# Nanobody edits against a Saccharopolyspora zinc finger protein

The target was a zinc finger protein from Saccharopolyspora.

Target sequence: MFIRSAGPVAYWRPAQGERHALSPEQRPYPGQAREALCGLRLTVTEPTDCDWFAETCSDCLVRAKALRDAREQA

Starting nanobody, numbered sequentially along the chain: QVQLVESGGGLVQAGGSLRLSCTASGRTSGIHAMAWFRQAPGKERDRVSAIITSSGRTWYHDSVKGRFTISRDNAKNTVYLQMNSLKPEDTAVYYCAATTEPFDGFIPEPDYWGQGTQVTVSS

A model of the two together, with the target as the first chain:
């Protein structure tokens, strides 16, 4: 369960041509090894304007929606 | 808070053209990107095109590349979607959208949406 409404539902970072969601418990930093909500292991990079245009990982999207819904009901 | 108002939808024959407009008002200085989405009956809403407000960089879905052009009038806080060589499969409700938080937030969906404008392309 996530902390109440003080920060983002997820941090979105690029990997393998898509945007992936990272859990909100820890703010990501470049070089950090993280596991996305979909299970993909990635090395965090600083996003660019072009990364905004990338496709969104569908599994990450589903899981981020679940996090939003859980937060709104809490 | 941002309000988006769309115009320009309508009925057009295949091969025809339409130009959609979307004017942003309110706290527009915080907008990072603006985009056009569309939703055909029975389908999920899909991104059609986008533009980064500061750089002017653009993006197009493969299905519309070469036919649609997104542009922005900085002085009017307005984005346009010029739709040429329209096909029946372009029939959808078209939504203007704006994003203020590119990477840290709920999901990579826009924070603000217009009401939608119907585009119908007859064969």

Every structure and binding effect described here was predicted by computation, and none was measured.

## p.Phe106Gly

The predicted affinity of the p.Phe106Gly mutant stayed about level with that of the starting design. The edit removed an aromatic side chain from the binder's CDR3, but neither molecule could be placed reliably on the target, so there were no contacts to compare. The starting design remained the current lead.

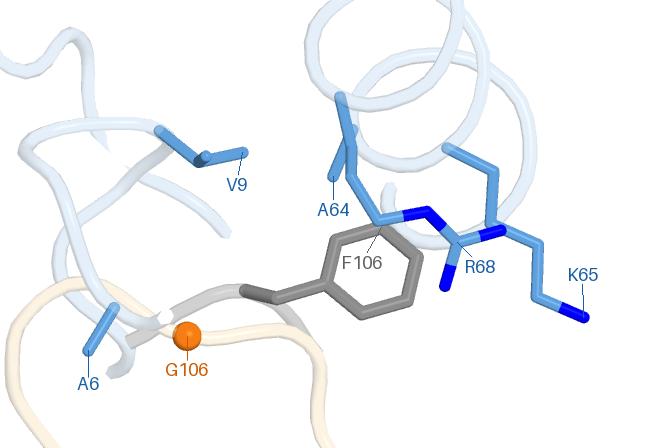
The p.Phe106Gly edit near target Val9, Ala64, Lys65 and Arg68, with the old side chain in gray, the new one in orange and target residues in blue. Throughout, dashed lines are the polar contacts of just the one model drawn; the description keeps to bonds found in a majority of the models.

## p.Pro108Glu

With p.Pro108Glu, the binder was expected to bind much as before. Exchanging a rigid CDR3 proline for a flexible, acidic residue left the binding mode unresolved, and the edit was not kept.

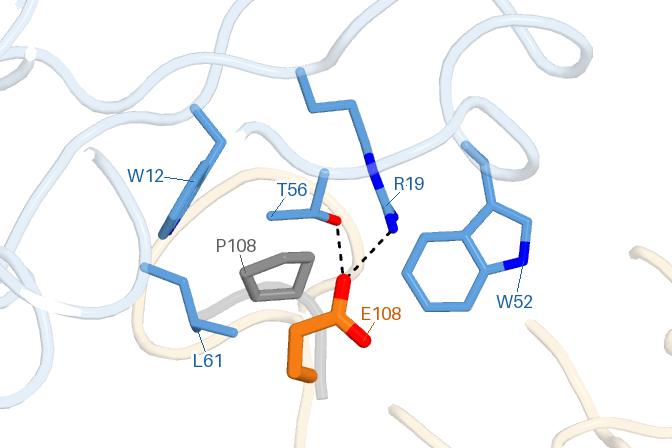
The p.Pro108Glu edit near target Trp12, Arg19 and Thr56.

## p.Asp104Arg

Introduced into the current lead, p.Asp104Arg produced no net change in predicted binding. This CDR3 charge reversal was also set aside. Without a dependable pose before or after it, the result said little about which charge the target favored there.

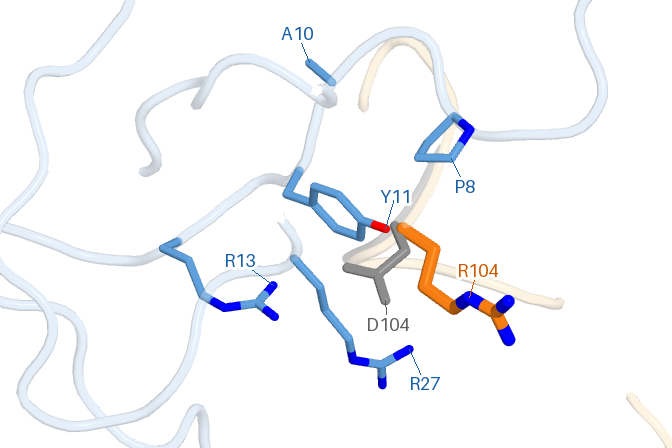
The p.Asp104Arg edit near target Tyr11, Arg13 and Arg27.

## p.Ile107Ser

The p.Ile107Ser mutant's predicted affinity rose far above that of the current lead. A well-defined complex appeared for the first time, although the new CDR3 serine only grazed target Trp12 and Leu61. Such light contact could hardly explain the gain. Possibly the bulky, branched isoleucine had kept neighboring loop residues from settling against the target. This mutant became the current lead.

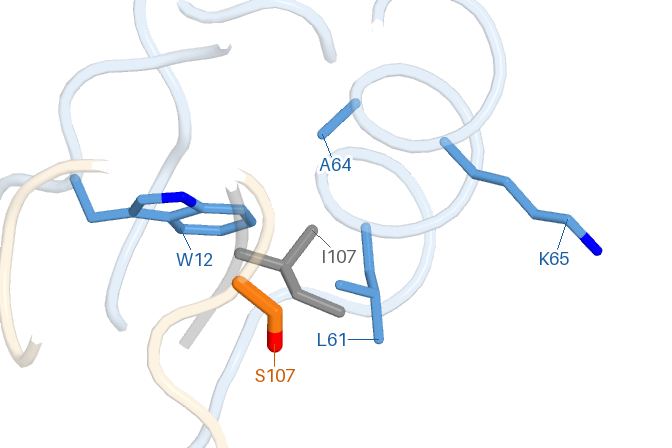
The p.Ile107Ser edit near target Trp12 and Leu61.

## p.Trp59Met

With p.Trp59Met, the binder was predicted to bind far less avidly. Trp59 in its CDR2 had rested against Phe53 on a target helix, and with methionine there the complex lost its defined pose. A flexible chain, although hydrophobic, was apparently a poor substitute for a broad, rigid ring beside that phenylalanine. The tryptophan stayed.

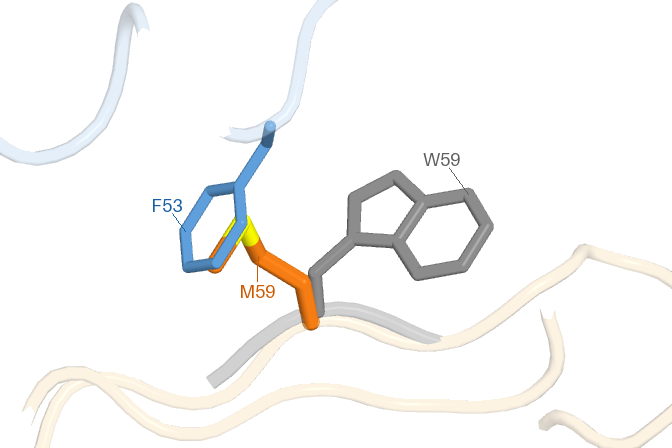
The p.Trp59Met edit near target Phe53, with the mutant superposed on the earlier pose.

## p.Gly105Val

Placed in the current lead, p.Gly105Val caused a large loss in computed binding. The backbone of Gly105 in CDR3 had made hydrogen bonds to the backbone of target Ala10 and to Trp12 on the adjoining strand. The mutant had no reliable pose. Glycine permits close approach and backbone angles that other residues resist, and valine probably denied the loop one or both. Glycine was retained.

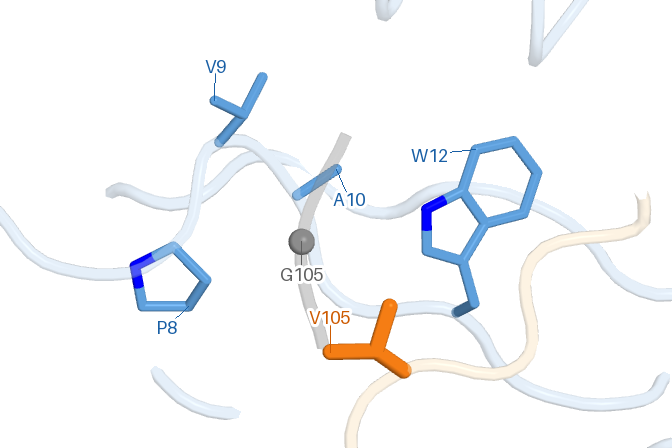
The p.Gly105Val edit near target Val9, Ala10 and Trp12, with the mutant superposed on the earlier pose.

## p.Phe106Leu

The modelled affinity of the p.Phe106Leu mutant rose above that of the current lead. The CDR3 phenylalanine had lain against Lys65 and Arg68 on a target helix. Leucine kept both contacts and added Ala64, suggesting that a compact aliphatic group fitted better between the alanine and the hydrocarbon stems of the two basic residues. Elsewhere, binder His32 gained a hydrogen bond to the backbone of target Asp49, while binder Pro108 lost its backbone hydrogen bond to target Arg19. The edit was carried forward.

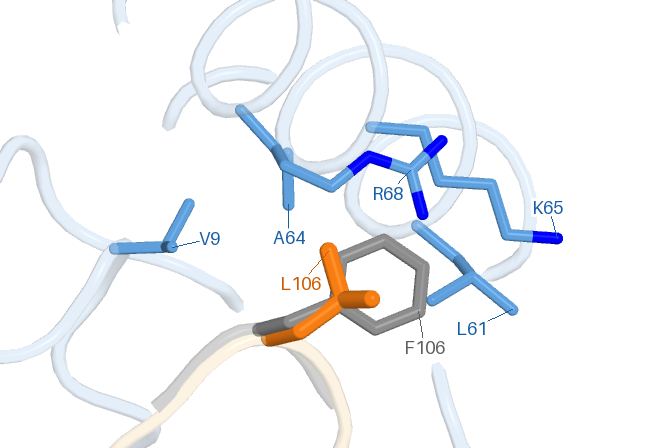
The p.Phe106Leu edit near target Ala64, Lys65 and Arg68.

## p.Thr53Trp

With p.Thr53Trp, the binder was expected to hold the target about as well as before. Neither threonine nor tryptophan at this CDR2 position made lasting contact with the target, so the extra hydrophobic surface apparently went unused. The current lead was unchanged.

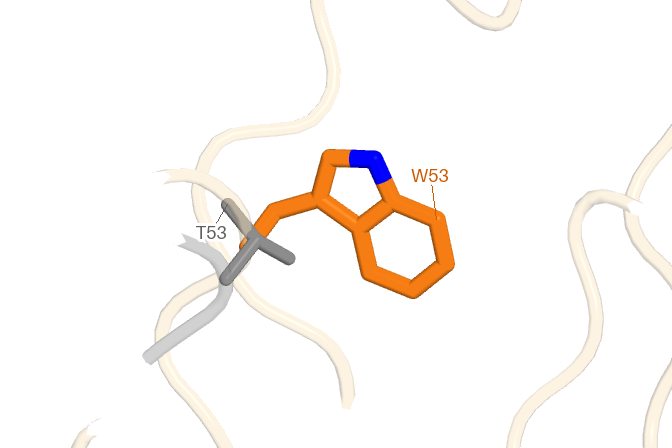
The p.Thr53Trp edit, with no target residue close enough to be drawn.

## p.Gly30Ser

Adding p.Gly30Ser to the current lead made no net difference to predicted binding. This CDR1 position had no stable partner on the target with either residue, and the serine was not adopted.

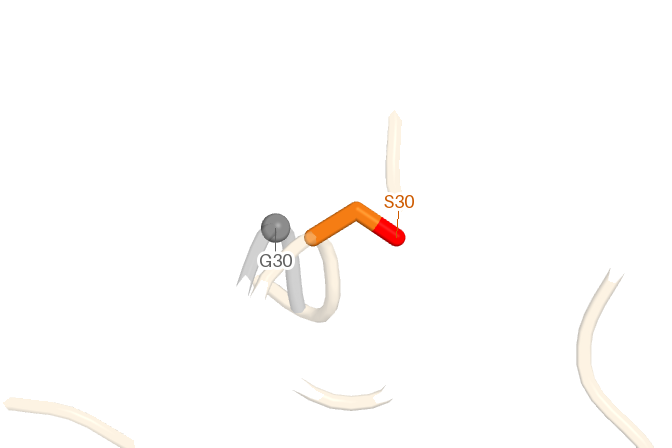
The p.Gly30Ser edit, with no target residue within drawing range.

## p.His32Gln and p.Glu109His

For the mutant combining p.His32Gln and p.Glu109His, predicted affinity sank far below that of the current lead. His32 in CDR1 had touched target Asp49 and Trp52 and made a hydrogen bond to the Asp49 backbone. Glu109 in CDR3 had formed a salt bridge with target Arg19 and a hydrogen bond with Thr56. The double mutant could not be placed with confidence. Histidine cannot supply the negative charge that paired with the arginine, which offered a plausible cause, but the two edits were not separated. Both were discarded.

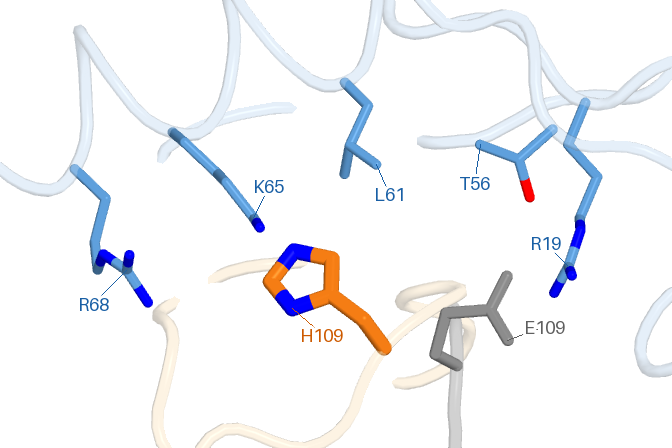
The p.Glu109His edit near target Arg19 and Thr56.

## p.His32Lys, p.Ala33Leu, p.Thr53Trp and p.Pro102Gly

With p.His32Lys, p.Ala33Leu, p.Thr53Trp and p.Pro102Gly together, the binder was predicted to bind more avidly. In CDR1, Lys32 gave up the histidine's contacts with target Asp49 but still lay against Trp52, so that hydrogen bond appeared dispensable. Leu33 reached both target Trp52 and Phe53, where alanine had met only the tryptophan. The binder's Trp53 again found no steady partner, and Gly102 in CDR3 merely brushed target Trp52, against which the proline had packed.

Other contacts rearranged. Binder Ile52 gained target Trp52 while binder Thr99 largely lost it, and binder Arg57 moved from target Cys50 to Asp49. Binder Phe103 gained packing against target Trp12 but lost a backbone hydrogen bond to Arg13. Fuller coverage of the target's two helical aromatic residues may have helped, though no single edit could be credited. All four entered the current lead.

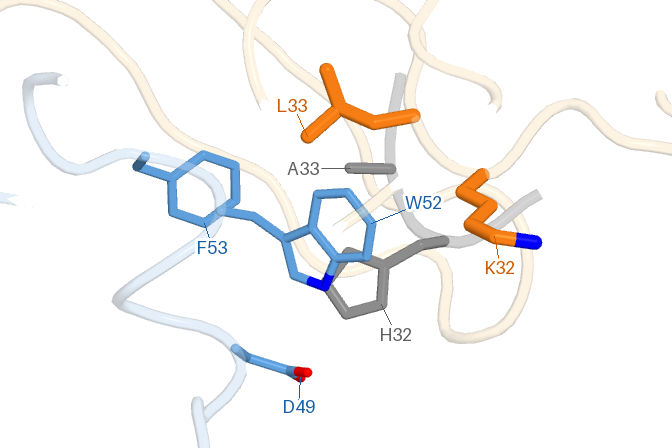
The p.His32Lys and p.Ala33Leu edits near target Asp49, Trp52 and Phe53.

## p.Leu33Phe, p.Ser55Thr, p.Phe103Trp and p.Asp104Glu

Introduced together, p.Leu33Phe, p.Ser55Thr, p.Phe103Trp and p.Asp104Glu produced a large loss in predicted binding. Phe33 kept target Trp52 but no longer met Phe53, and Thr55 in CDR2 lost the serine's faint contact with target Asp49. In CDR3, Trp103 preserved the phenylalanine's backbone hydrogen bond with target Trp12 and its packing against Trp12, Arg19, Pro47, Asp51 and Trp52.

Asp104 had bridged target Arg13 and Arg27, whereas the longer glutamate paired only with Arg27. Binder Leu106 also lost its backbone hydrogen bond to target Trp12. These chemically modest edits thus seemed to disturb the fit in several places, with the share of each unknown. None was kept.

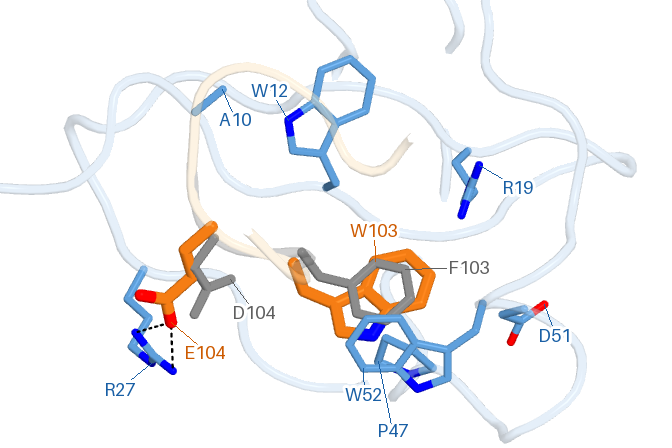
The p.Phe103Trp and p.Asp104Glu edits near target Trp12, Arg19, Arg27, Pro47 and Trp52.

## p.Ser55Val, p.Arg57Ile, p.Gly102Arg and p.Phe103Leu

The mutant carrying p.Ser55Val, p.Arg57Ile, p.Gly102Arg and p.Phe103Leu fell far below the current lead in computed affinity. In CDR2, Val55 skimmed target Asp49 as serine had, and Ile57 met target Phe53 in place of Asp49. The larger changes were in CDR3. Arg102 found no stable contact, and Leu103 lost the phenylalanine's backbone hydrogen bond and extensive packing, only grazing target Tyr11, Arg13 and Arg27.

The salt bridges from binder Asp104 to target Arg27 and from binder Glu109 to target Arg19 disappeared, as did the Leu106 hydrogen bond, although binder Thr99 gained packing against target Trp52. The pattern suggested that CDR3 had lost an aromatic anchor, but the added arginine, close to a basic part of the target, could also have contributed. The set was rejected.

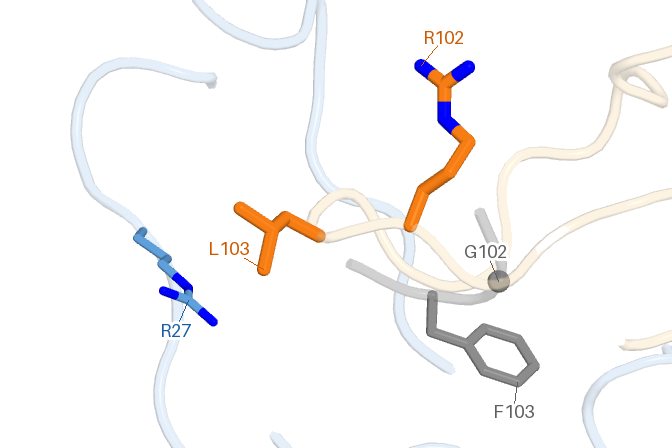
The p.Phe103Leu and p.Gly102Arg edits with target Arg27, the old binder superposed on the new pose.

## p.Ala50Phe and p.Ile52Tyr

With p.Ala50Phe and p.Ile52Tyr, the binder was expected to bind less avidly. Both CDR2 positions kept their partners: Phe50 met target Phe53, and Tyr52 met target Asp49, Trp52 and Phe53. The tyrosine even added a hydrogen bond to Trp52, and the binder's framework Arg47 gained a salt bridge with target Glu55. The contacts therefore did not explain the decline, though two added rings may have crowded the site. Neither edit was retained.

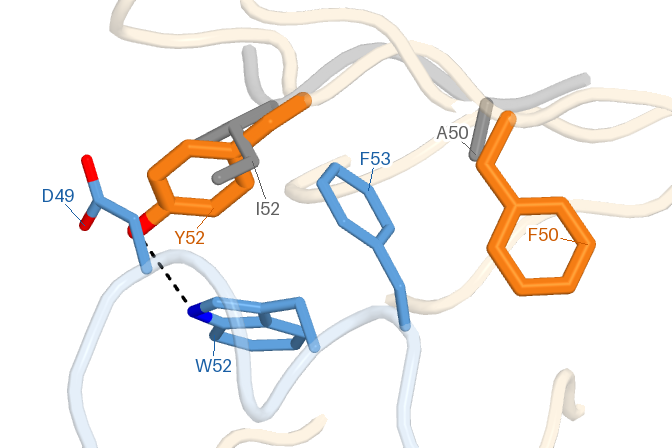
The p.Ile52Tyr and p.Ala50Phe edits near target Asp49, Trp52 and Phe53.

## p.Leu33Trp

On its own, p.Leu33Trp caused a large drop in modelled binding. Like phenylalanine before it, tryptophan at this CDR1 position touched target Trp52 but missed Phe53. Farther away, binder Asp104 lost its salt bridge to target Arg27, and Leu106 its hydrogen bond to target Trp12. New links from binder Arg47 to target Glu55 and from the Pro108 backbone to target Arg19 did not compensate. Leucine, which stayed, appeared to be the right size, since the smaller alanine and both larger rings had each reached only one of the two aromatic partners.

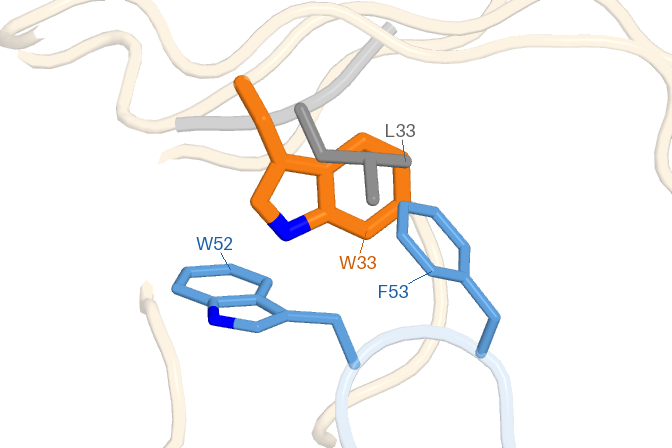
The p.Leu33Trp edit near target Trp52 and Phe53.

## p.Asp104Met

The p.Asp104Met mutant's predicted affinity sank far below that of the current lead. The CDR3 aspartate had packed against target Pro8 and Tyr11 while pairing with Arg13 and Arg27. Neutral methionine could form neither salt bridge, and no dependable pose remained, so aspartate was kept. Its charge probably mattered once the loop was seated, which would explain why p.Asp104Arg had made little difference in a design that lacked a defined pose.

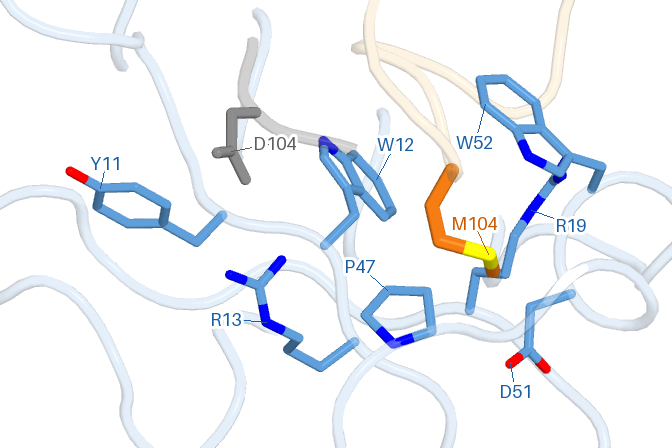
The p.Asp104Met edit near target Tyr11, Trp12 and Arg13, with the mutant superposed on the earlier pose.

## p.Thr58Asn

With p.Thr58Asn, the binder was predicted to bind essentially as before. Both small polar residues made only glancing contact with target Phe53, consistent with a CDR2 position at the rim of the interface. The edit was not carried forward.

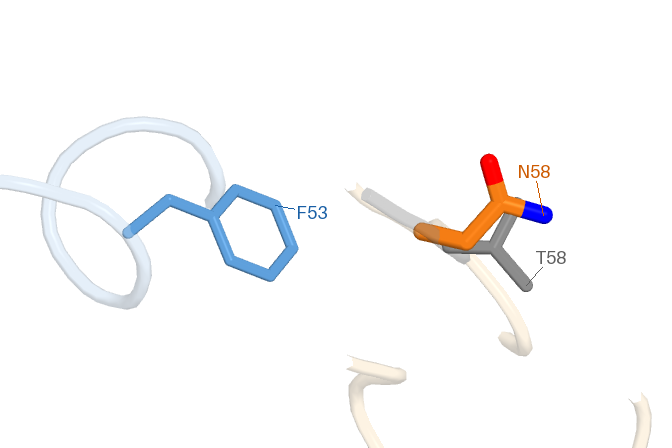
The p.Thr58Asn edit near target Phe53.

## p.Ile52Val and p.Gly105Asp

Made together in the current lead, p.Ile52Val and p.Gly105Asp produced a large loss in computed binding. The shorter Val52 in CDR2 kept target Asp49 and Phe53 but lost Trp52. Asp105 packed against target Tyr11 and Trp12 and formed a salt bridge with Arg13, at the expense of the glycine's backbone hydrogen bonds.

The pose shifted, and binder Phe103 lost both its hydrogen bond and its packing with target Trp12. Binder Arg57 moved from target Asp49 to Cys50, while binder Arg47 and Thr99 gained contacts with target Trp52. The edits were not separated, but the result agreed with p.Gly105Val in suggesting that a side chain at position 105 disrupted the backbone pairing. Both were dropped.

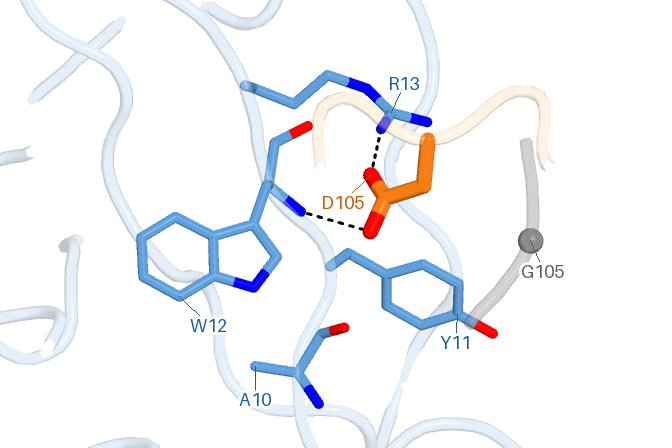
The p.Gly105Asp edit near target Ala10, Tyr11, Trp12 and Arg13, with the old binder superposed on the new pose.

## p.Arg57Ile and p.Thr99Gln

The mutant with p.Arg57Ile and p.Thr99Gln rose above the current lead in predicted affinity. Ile57 in CDR2 kept the arginine's packing against target Asp49 and added Phe53. Gln99 in CDR3 lay against target Trp52, which the shorter threonine had hardly reached, and the backbone of binder Pro108 regained its hydrogen bond to target Arg19. Both edits plausibly improved coverage of the aromatic pair, though neither was tested alone. The earlier loss in a set containing p.Arg57Ile had probably come from its companion edits. Both were kept.

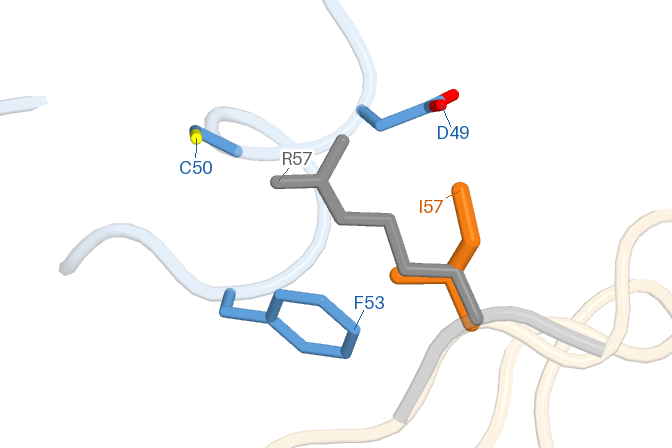
The p.Arg57Ile edit near target Asp49, Cys50 and Phe53.

## The final design

That mutant was the best overall, with a confidently modelled interface and predicted binding far better than at the start. It carried p.His32Lys, p.Ala33Leu, p.Thr53Trp, p.Arg57Ile, p.Thr99Gln, p.Pro102Gly, p.Phe106Leu and p.Ile107Ser.

Final sequence: QVQLVESGGGLVQAGGSLRLSCTASGRTSGIKLMAWFRQAPGKERDRVSAIIWSSGITWYHDSVKGRFTISRDNAKNTVYLQMNSLKPEDTAVYYCAAQTEGFDGLSPEPDYWGQGTQVTVSS

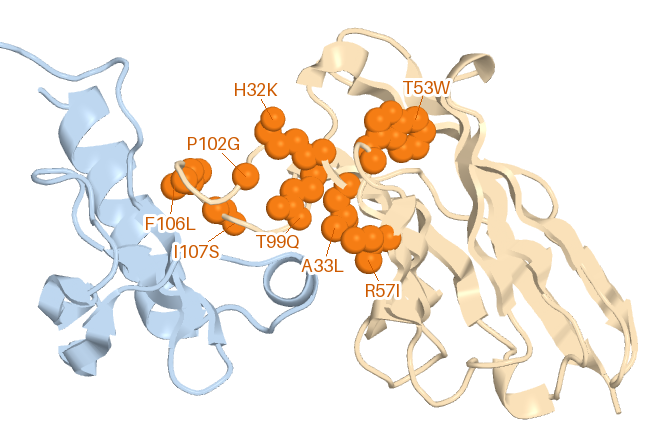
The final complex, with the target in pale blue, the binder in pale orange and side chains that differ from the start as orange spheres.

## What the predictions favored

Around the target's helical Trp52 and Phe53, the predictions favored close, largely hydrophobic packing. Binder Leu33 and Ile52 spanned both rings, Lys32 and Gln99 lay against Trp52, and Ala50, Ile57, Trp59 and framework Arg47 surrounded Phe53. The large ring at binder position 59 seemed necessary, whereas designs that added rings at 33, or at 50 and 52 together, fared worse.

Along the target's strand around Trp12, they favored a CDR3 with an aromatic residue at 103, glycine at 105, leucine at 106 and a small serine at 107. This arrangement supported backbone hydrogen bonds to target Ala10 and Trp12 and set the leucine against target Ala64, Lys65 and Arg68. Two acidic binder residues met the target's arginines, Asp104 pairing with Arg13 and Arg27, and Glu109 with Arg19.

The predictions argued against removing those charges, placing a side chain at binder position 105 or restoring bulk at 107, and they showed little to gain from the edits tried at peripheral positions 30, 53 and 58. An added salt bridge or hydrogen bond did not rescue designs in which the central fit appeared to be disturbed.